Client: I have a nanobody designed against the ribonuclease P protein component from Flavobacteriaceae.

The target sequence is: MKYSLKNEEKLKSKILIGELFEKGKSLSKFPLRLVYLKSEHSSNYPIKVAFSAPKRRFKKAVDRNRIKRLMREAYRKNKHILYSNIEEKHIIMFTYLDENELKYVEIEEKLILLLKRLSDKIKSCQHEES

The starting nanobody is: QVQLQESGGGLVQPGGSLRLSCAASGSISSIDFAGWYRQAPGKQREPVAISLSVGFAWYAEPVKGRFTISRDNAQNKVYLQMNSLKPEDTAVYYCWLKDERTGTNSWGQGTQVTVSS

Folding the sequences together gives this model.
């Protein structure tokens, strides 16, 4: 349970995903891209997250599901980086934009870097307002 | 700002196919996101297919396996191939581009797609 990811933490709303693309900002650490947006979503959790491994890069569903599962596992283990200082709700999406599948350790390292960068941006905004 | 014009909409029976085209008034080779949104009567506009970068696209769950987005930078066009159409796909479809450096969104005027017997 230490690393659970509840359904209420998952971003599935088409409306919110649309707003994320239209209004969101990106951070990149190849091959990962993180799109994020401040959002007053209805969940009690601070973050709703989605993961994407686009079909054209990974033809077989098994391969796509594995990459998404690896990103989800890395996020689940490390989401505390965002949760510890967040006061305002956000929606985010991680996208894997490479033909080559990295090892889990490499995916986790890059994902942690992106989480730290986002946490710093969120923390800075909240500090100025408070 | 780039002007966008959609075409290829119309009336089609369930199970049919349509190909939407979006012509841009200027170069799209430097645009970060390109895609299609749709809006059904009485509903909010929702994303359908988004080209994230060269060769990589996101699809909304209801259209996965049925719709394919493609992009022709040489002709400044974006396409949406829609196969196995269902009545719930009935909507106005909008072409959309985003330049992430400026945060600028460009929208077409929309093309009606109606799936009915």

How does it sit?

Consultant: Its framework lies against a target helix. Numbering each chain sequentially, binder I50, L52, W58 and W96 surround target F21, while binder Y37, R45, K98, N105 and W107 engage target E22. In CDR2, F56 rests on target P54, L97 and D98. All structures and changes in binding here are computed predictions, not measurements.

Client: Each step alters the best design so far, the parent. What does L52I/W58S do?

Consultant: The modelled interface deteriorates sharply, and no reliable pose emerges. In the parent, both CDR2 residues touch target F21, and W58 also covers target I17 and M93. Serine probably leaves that hydrophobic patch bare, though the two changes cannot be separated.

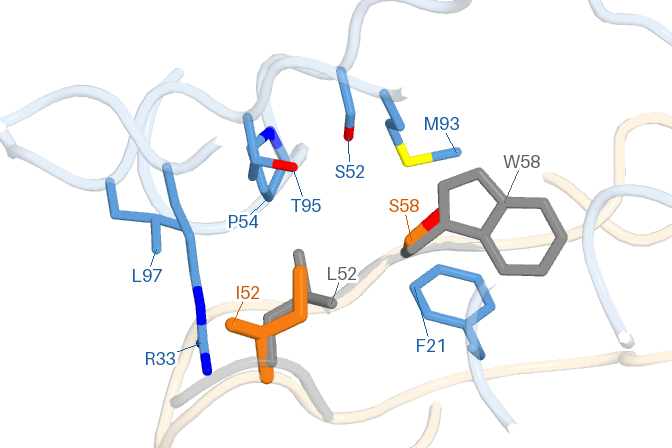
L52I/W58S laid onto the parent's pose near target F21, M93 and T95, with old side chains gray, new ones orange and target residues blue. Each close-up shows one of several predicted models, with close polar atoms joined by dashes; the text follows the consensus of the predictions, so the two can differ.

Client: And W58I/N105K?

Consultant: Again the modelled interface deteriorates greatly, leaving the placement uncertain. Isoleucine is hydrophobic but lacks tryptophan's broad ring, and lysine may not reproduce the hydrogen bond from N105, in CDR3, to the backbone of target E22.

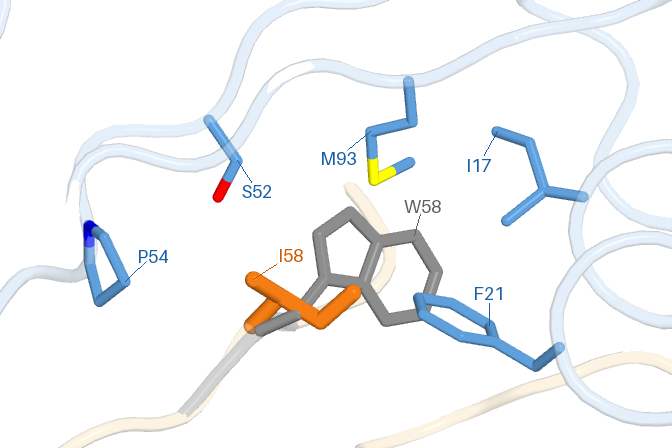
W58I laid onto the parent's pose near target I17, F21 and M93.

Client: What about A57S/N105F?

Consultant: The modelled interface deteriorates severely, with no dependable pose. Binder A57 only grazes target P54 and K55, so losing the polar side chain at 105 is a plausible cause, but an unproven one.

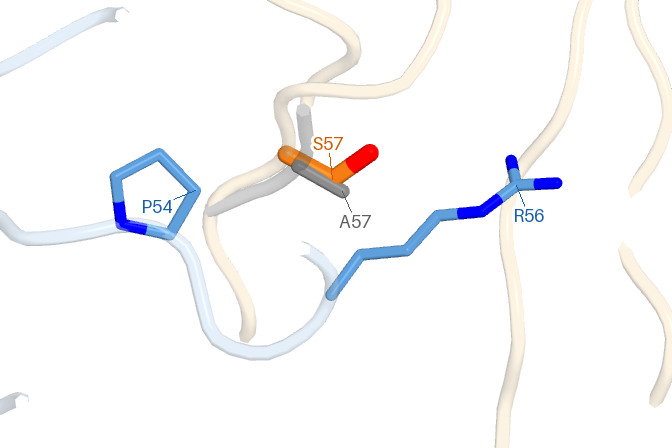
A57S beside target P54 and R56.

Client: How does I50F/L52D fare?

Consultant: It makes the modelled interface deteriorate steeply, and the nanobody finds no convincing position. Both original residues lean on target F21, with L52 also reaching target T95 and L97. Aspartate would bury a charge there, and phenylalanine may crowd the site.

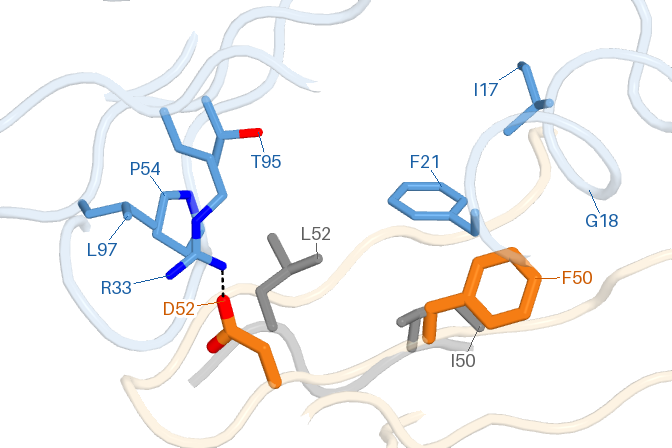
I50F/L52D near target I17, F21, T95 and L97.

Client: What comes of G55N/N105I?

Consultant: The modelled interface deteriorates markedly, although a pose remains. N55 settles against target R56, which glycine only brushes. I105 touches target E22 but lacks asparagine's hydrogen bond to its backbone. Bonds from binder L52 to target R33 and binder E100 to target S26 also vanish. These losses may outweigh gains such as a salt bridge from binder D32 to target R33.

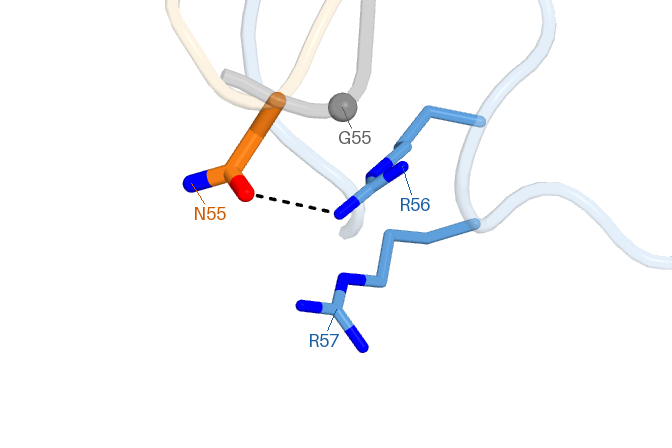
G55N beside target R56 and R57.

Client: And S53F/F56D?

Consultant: Here the modelled interface deteriorates heavily, without a trustworthy pose to explain it. Binder S53 has no steady contact to lose, whereas aspartate at 56 would put a negative charge near target L97 and D98, plausibly an unfavorable setting.

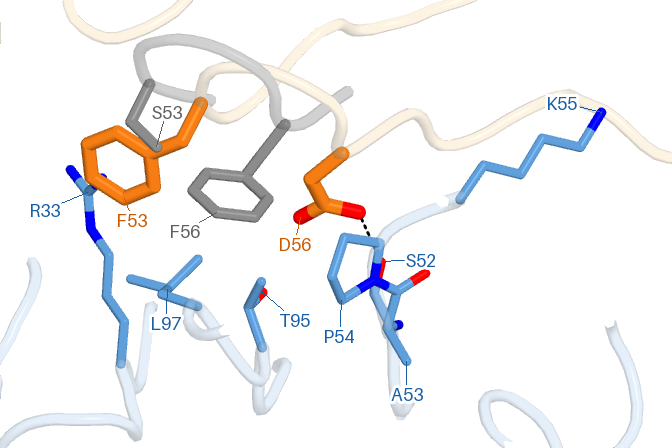
S53F/F56D near target P54, T95 and L97.

Client: What does L52I/F56V give?

Consultant: The modelled interface improves, and this becomes the parent. I52 keeps target F21 and T95, giving up L97 and the backbone hydrogen bond to R33. V56 retains target P54 and trades L97 and D98 for A53 and T95. Target E22 loses its salt bridge with binder R45 but gains a hydrogen bond from Y37 and contact with W96.

Compact hydrophobic side chains may seat CDR2 better, though neither change earns the credit alone. Since isoleucine is tolerated here, W58S looks the likelier culprit in the first step.

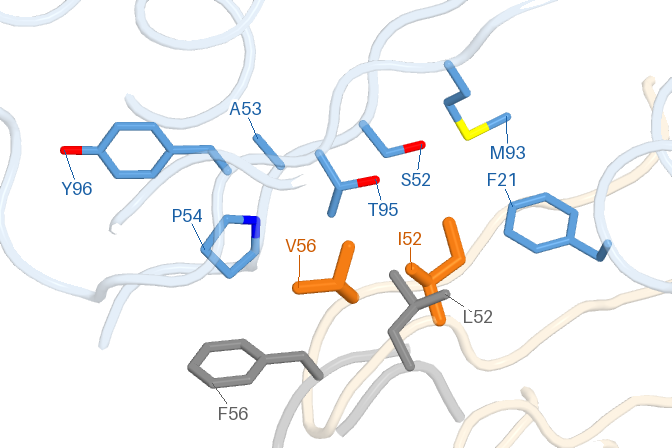
L52I/F56V near target F21, A53, P54 and T95.

Client: From there, what about I52R/V56I?

Consultant: The modelled interface deteriorates drastically, and no pose is credible. Arginine brings a long, charged side chain to the contact with target F21 and T95. That seems more disruptive than one extra carbon at binder position 56, although both could matter.

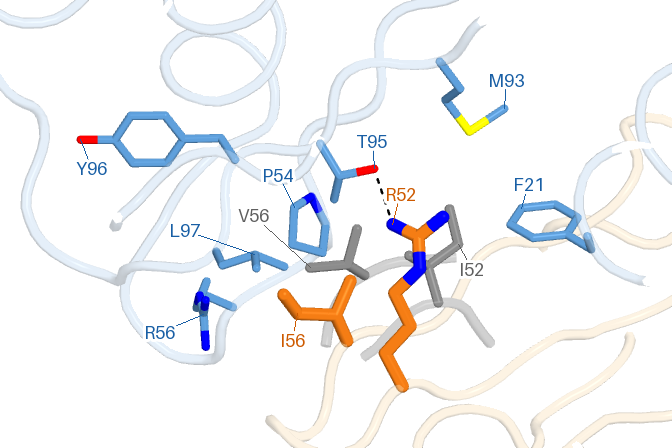
I52R/V56I near target F21, P54 and T95.

Client: How about G55D/E100Q?

Consultant: With this pair the modelled interface improves, so both changes carry forward. D55 exchanges glycine's backbone hydrogen bond with target K55 for packing and a salt bridge with target R57. Q100 loses glutamate's bond to target S26, while binder K98 regains bonds to the backbone of target F21 and G24. An acid plausibly suits the target's basic loop, but its contribution is not isolated.

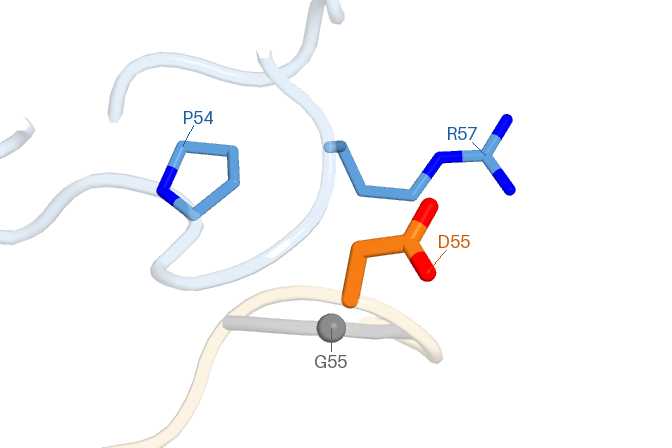
G55D beside target P54 and R57.

Client: And S30G/K98R?

Consultant: The modelled interface is essentially unchanged, so the parent stays. Position 30, in CDR1, makes no lasting contact either way. R98 keeps lysine's bonds to the backbone of target F21 and G24 but merely rests against E22, suggesting arginine can do much the same job. Binder D55 loses its salt bridge and W107 its contact with target E22, without evident net cost.

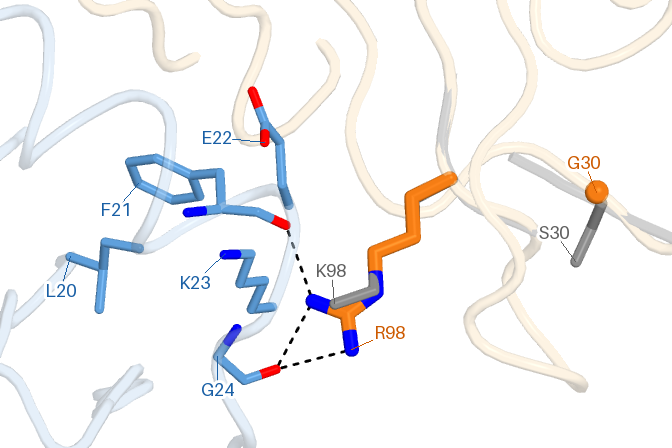
S30G/K98R with target F21, E22 and G24.

Client: What happens with I52W/Y59I?

Consultant: The modelled interface deteriorates substantially. W52 adds target R33 and M93 to isoleucine's contacts, but binder V56 comes away from target S52, A53 and T95. The bulky ring may prop CDR2 off that surface. I59 loses only a faint touch on target K55, though it could also affect the loop's shape.

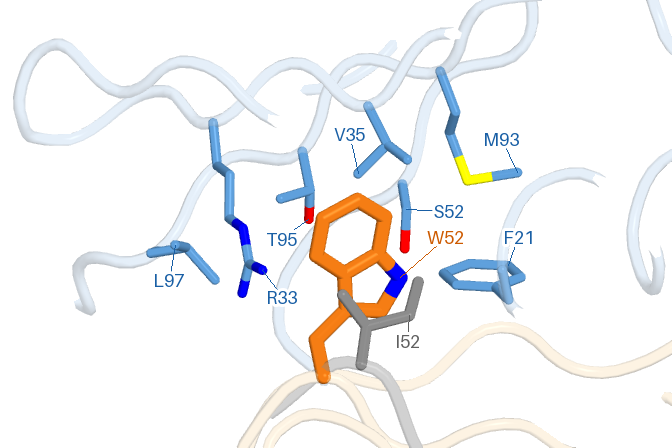
I52W among target F21, R33, M93 and T95.

Client: What about D32S/N105F?

Consultant: The modelled interface deteriorates by a wide margin. S32 gives up the salt bridge to target R33. F105 still touches target E22 but loses the hydrogen bond to its backbone, and binder Y37, W96 and W107 all stop packing against that glutamate. Phenylalanine may disturb this cluster, on top of the lost charge pair.

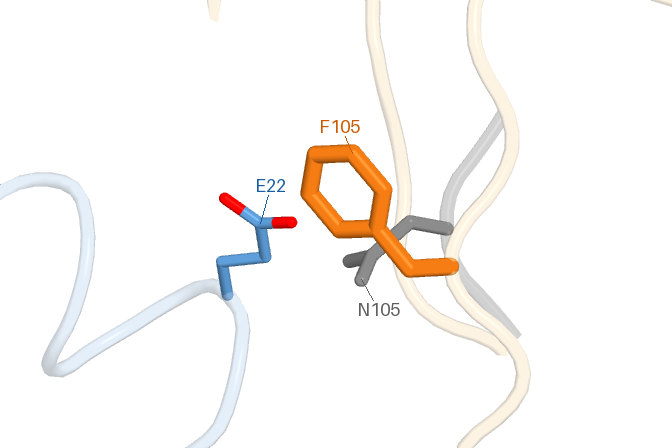
N105F beside target E22.

Client: And K98W/N105R?

Consultant: Once more the modelled interface deteriorates sharply. W98 lies against target G24, K25 and V35, while R105 takes over lysine's bonds to the backbone of target F21, E22 and G24. Binder Y37 shifts its hydrogen bond from target E22 to G18. With so much replaced rather than lost, the contacts do not readily explain the size of the drop.

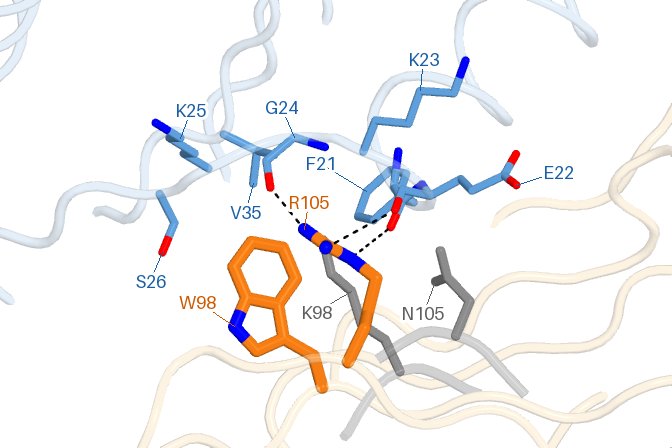
K98W/N105R near target F21, E22, G24 and V35.

Client: What does D55G/V56N do?

Consultant: The modelled interface deteriorates, though less dramatically. G55 recovers its backbone bond with target K55 but forfeits the salt bridge to target R57. N56 hydrogen-bonds to target S52 and keeps A53 and P54, yet loses T95. The new bonds apparently fail to repay the lost charge pair and nonpolar contact.

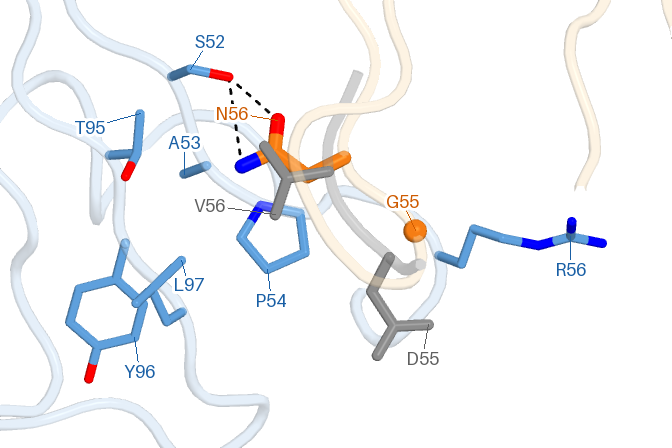
D55G/V56N near target S52, A53, P54 and T95.

Client: How does F33W/I52P turn out?

Consultant: The modelled interface deteriorates greatly, with no settled pose. In the parent, F33 touches target F21 and R33, and I52 touches target F21 and T95. Tryptophan may crowd this shared patch, and proline may distort the CDR2 backbone.

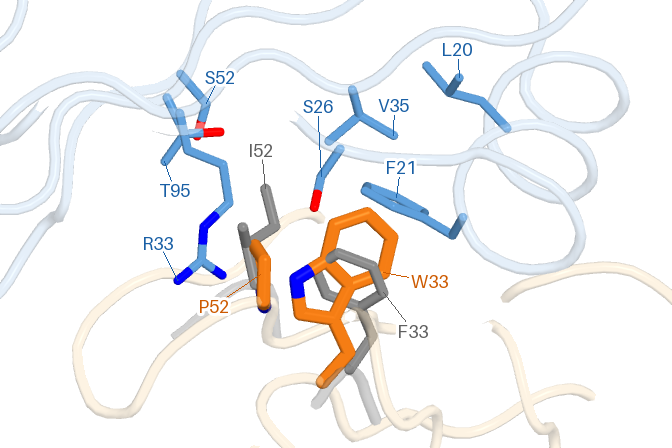
F33W/I52P near target F21, R33 and T95.

Client: Which design comes out best overall?

Consultant: The one carrying L52I/G55D/F56V/E100Q. Its modelled interface improves greatly on the start and is predicted with confidence.

Its sequence is: QVQLQESGGGLVQPGGSLRLSCAASGSISSIDFAGWYRQAPGKQREPVAISISVDVAWYAEPVKGRFTISRDNAQNKVYLQMNSLKPEDTAVYYCWLKDQRTGTNSWGQGTQVTVSS

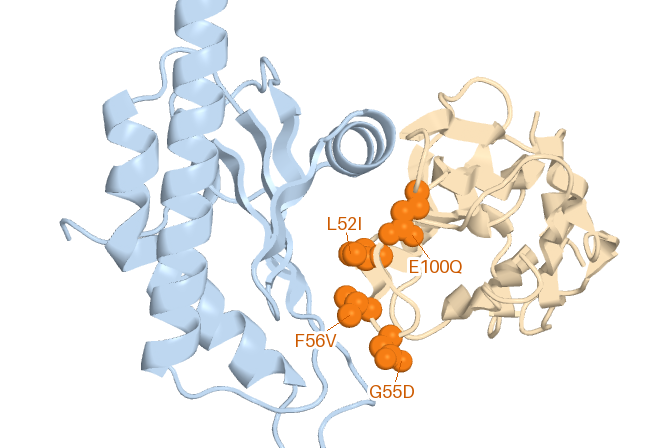
The final complex, with the target pale blue, the binder pale orange and the L52I/G55D/F56V/E100Q side chains as orange spheres.

Client: So what does this target want from a binder?

Consultant: The predictions favor hydrophobic cover for target F21 from binder F33, I50, I52 and W96, with W58 against target K14 and I17 and a compact valine at 56 against target P54 and T95. Around target E22, they favor aromatic Y37, W96 and W107, plus hydrogen-bond donors for the nearby backbone: asparagine at 105 and lysine or arginine at 98. Binder acids D32, E46 and D55 pair with target R33, K14 and R57, respectively.

They disfavor charge, a bulky ring or proline at binder position 52, polar residues at 56, smaller ones at 58, tryptophan at 98 and the tested replacements for N105. Because the changes all come in pairs, each single-position preference remains an inference.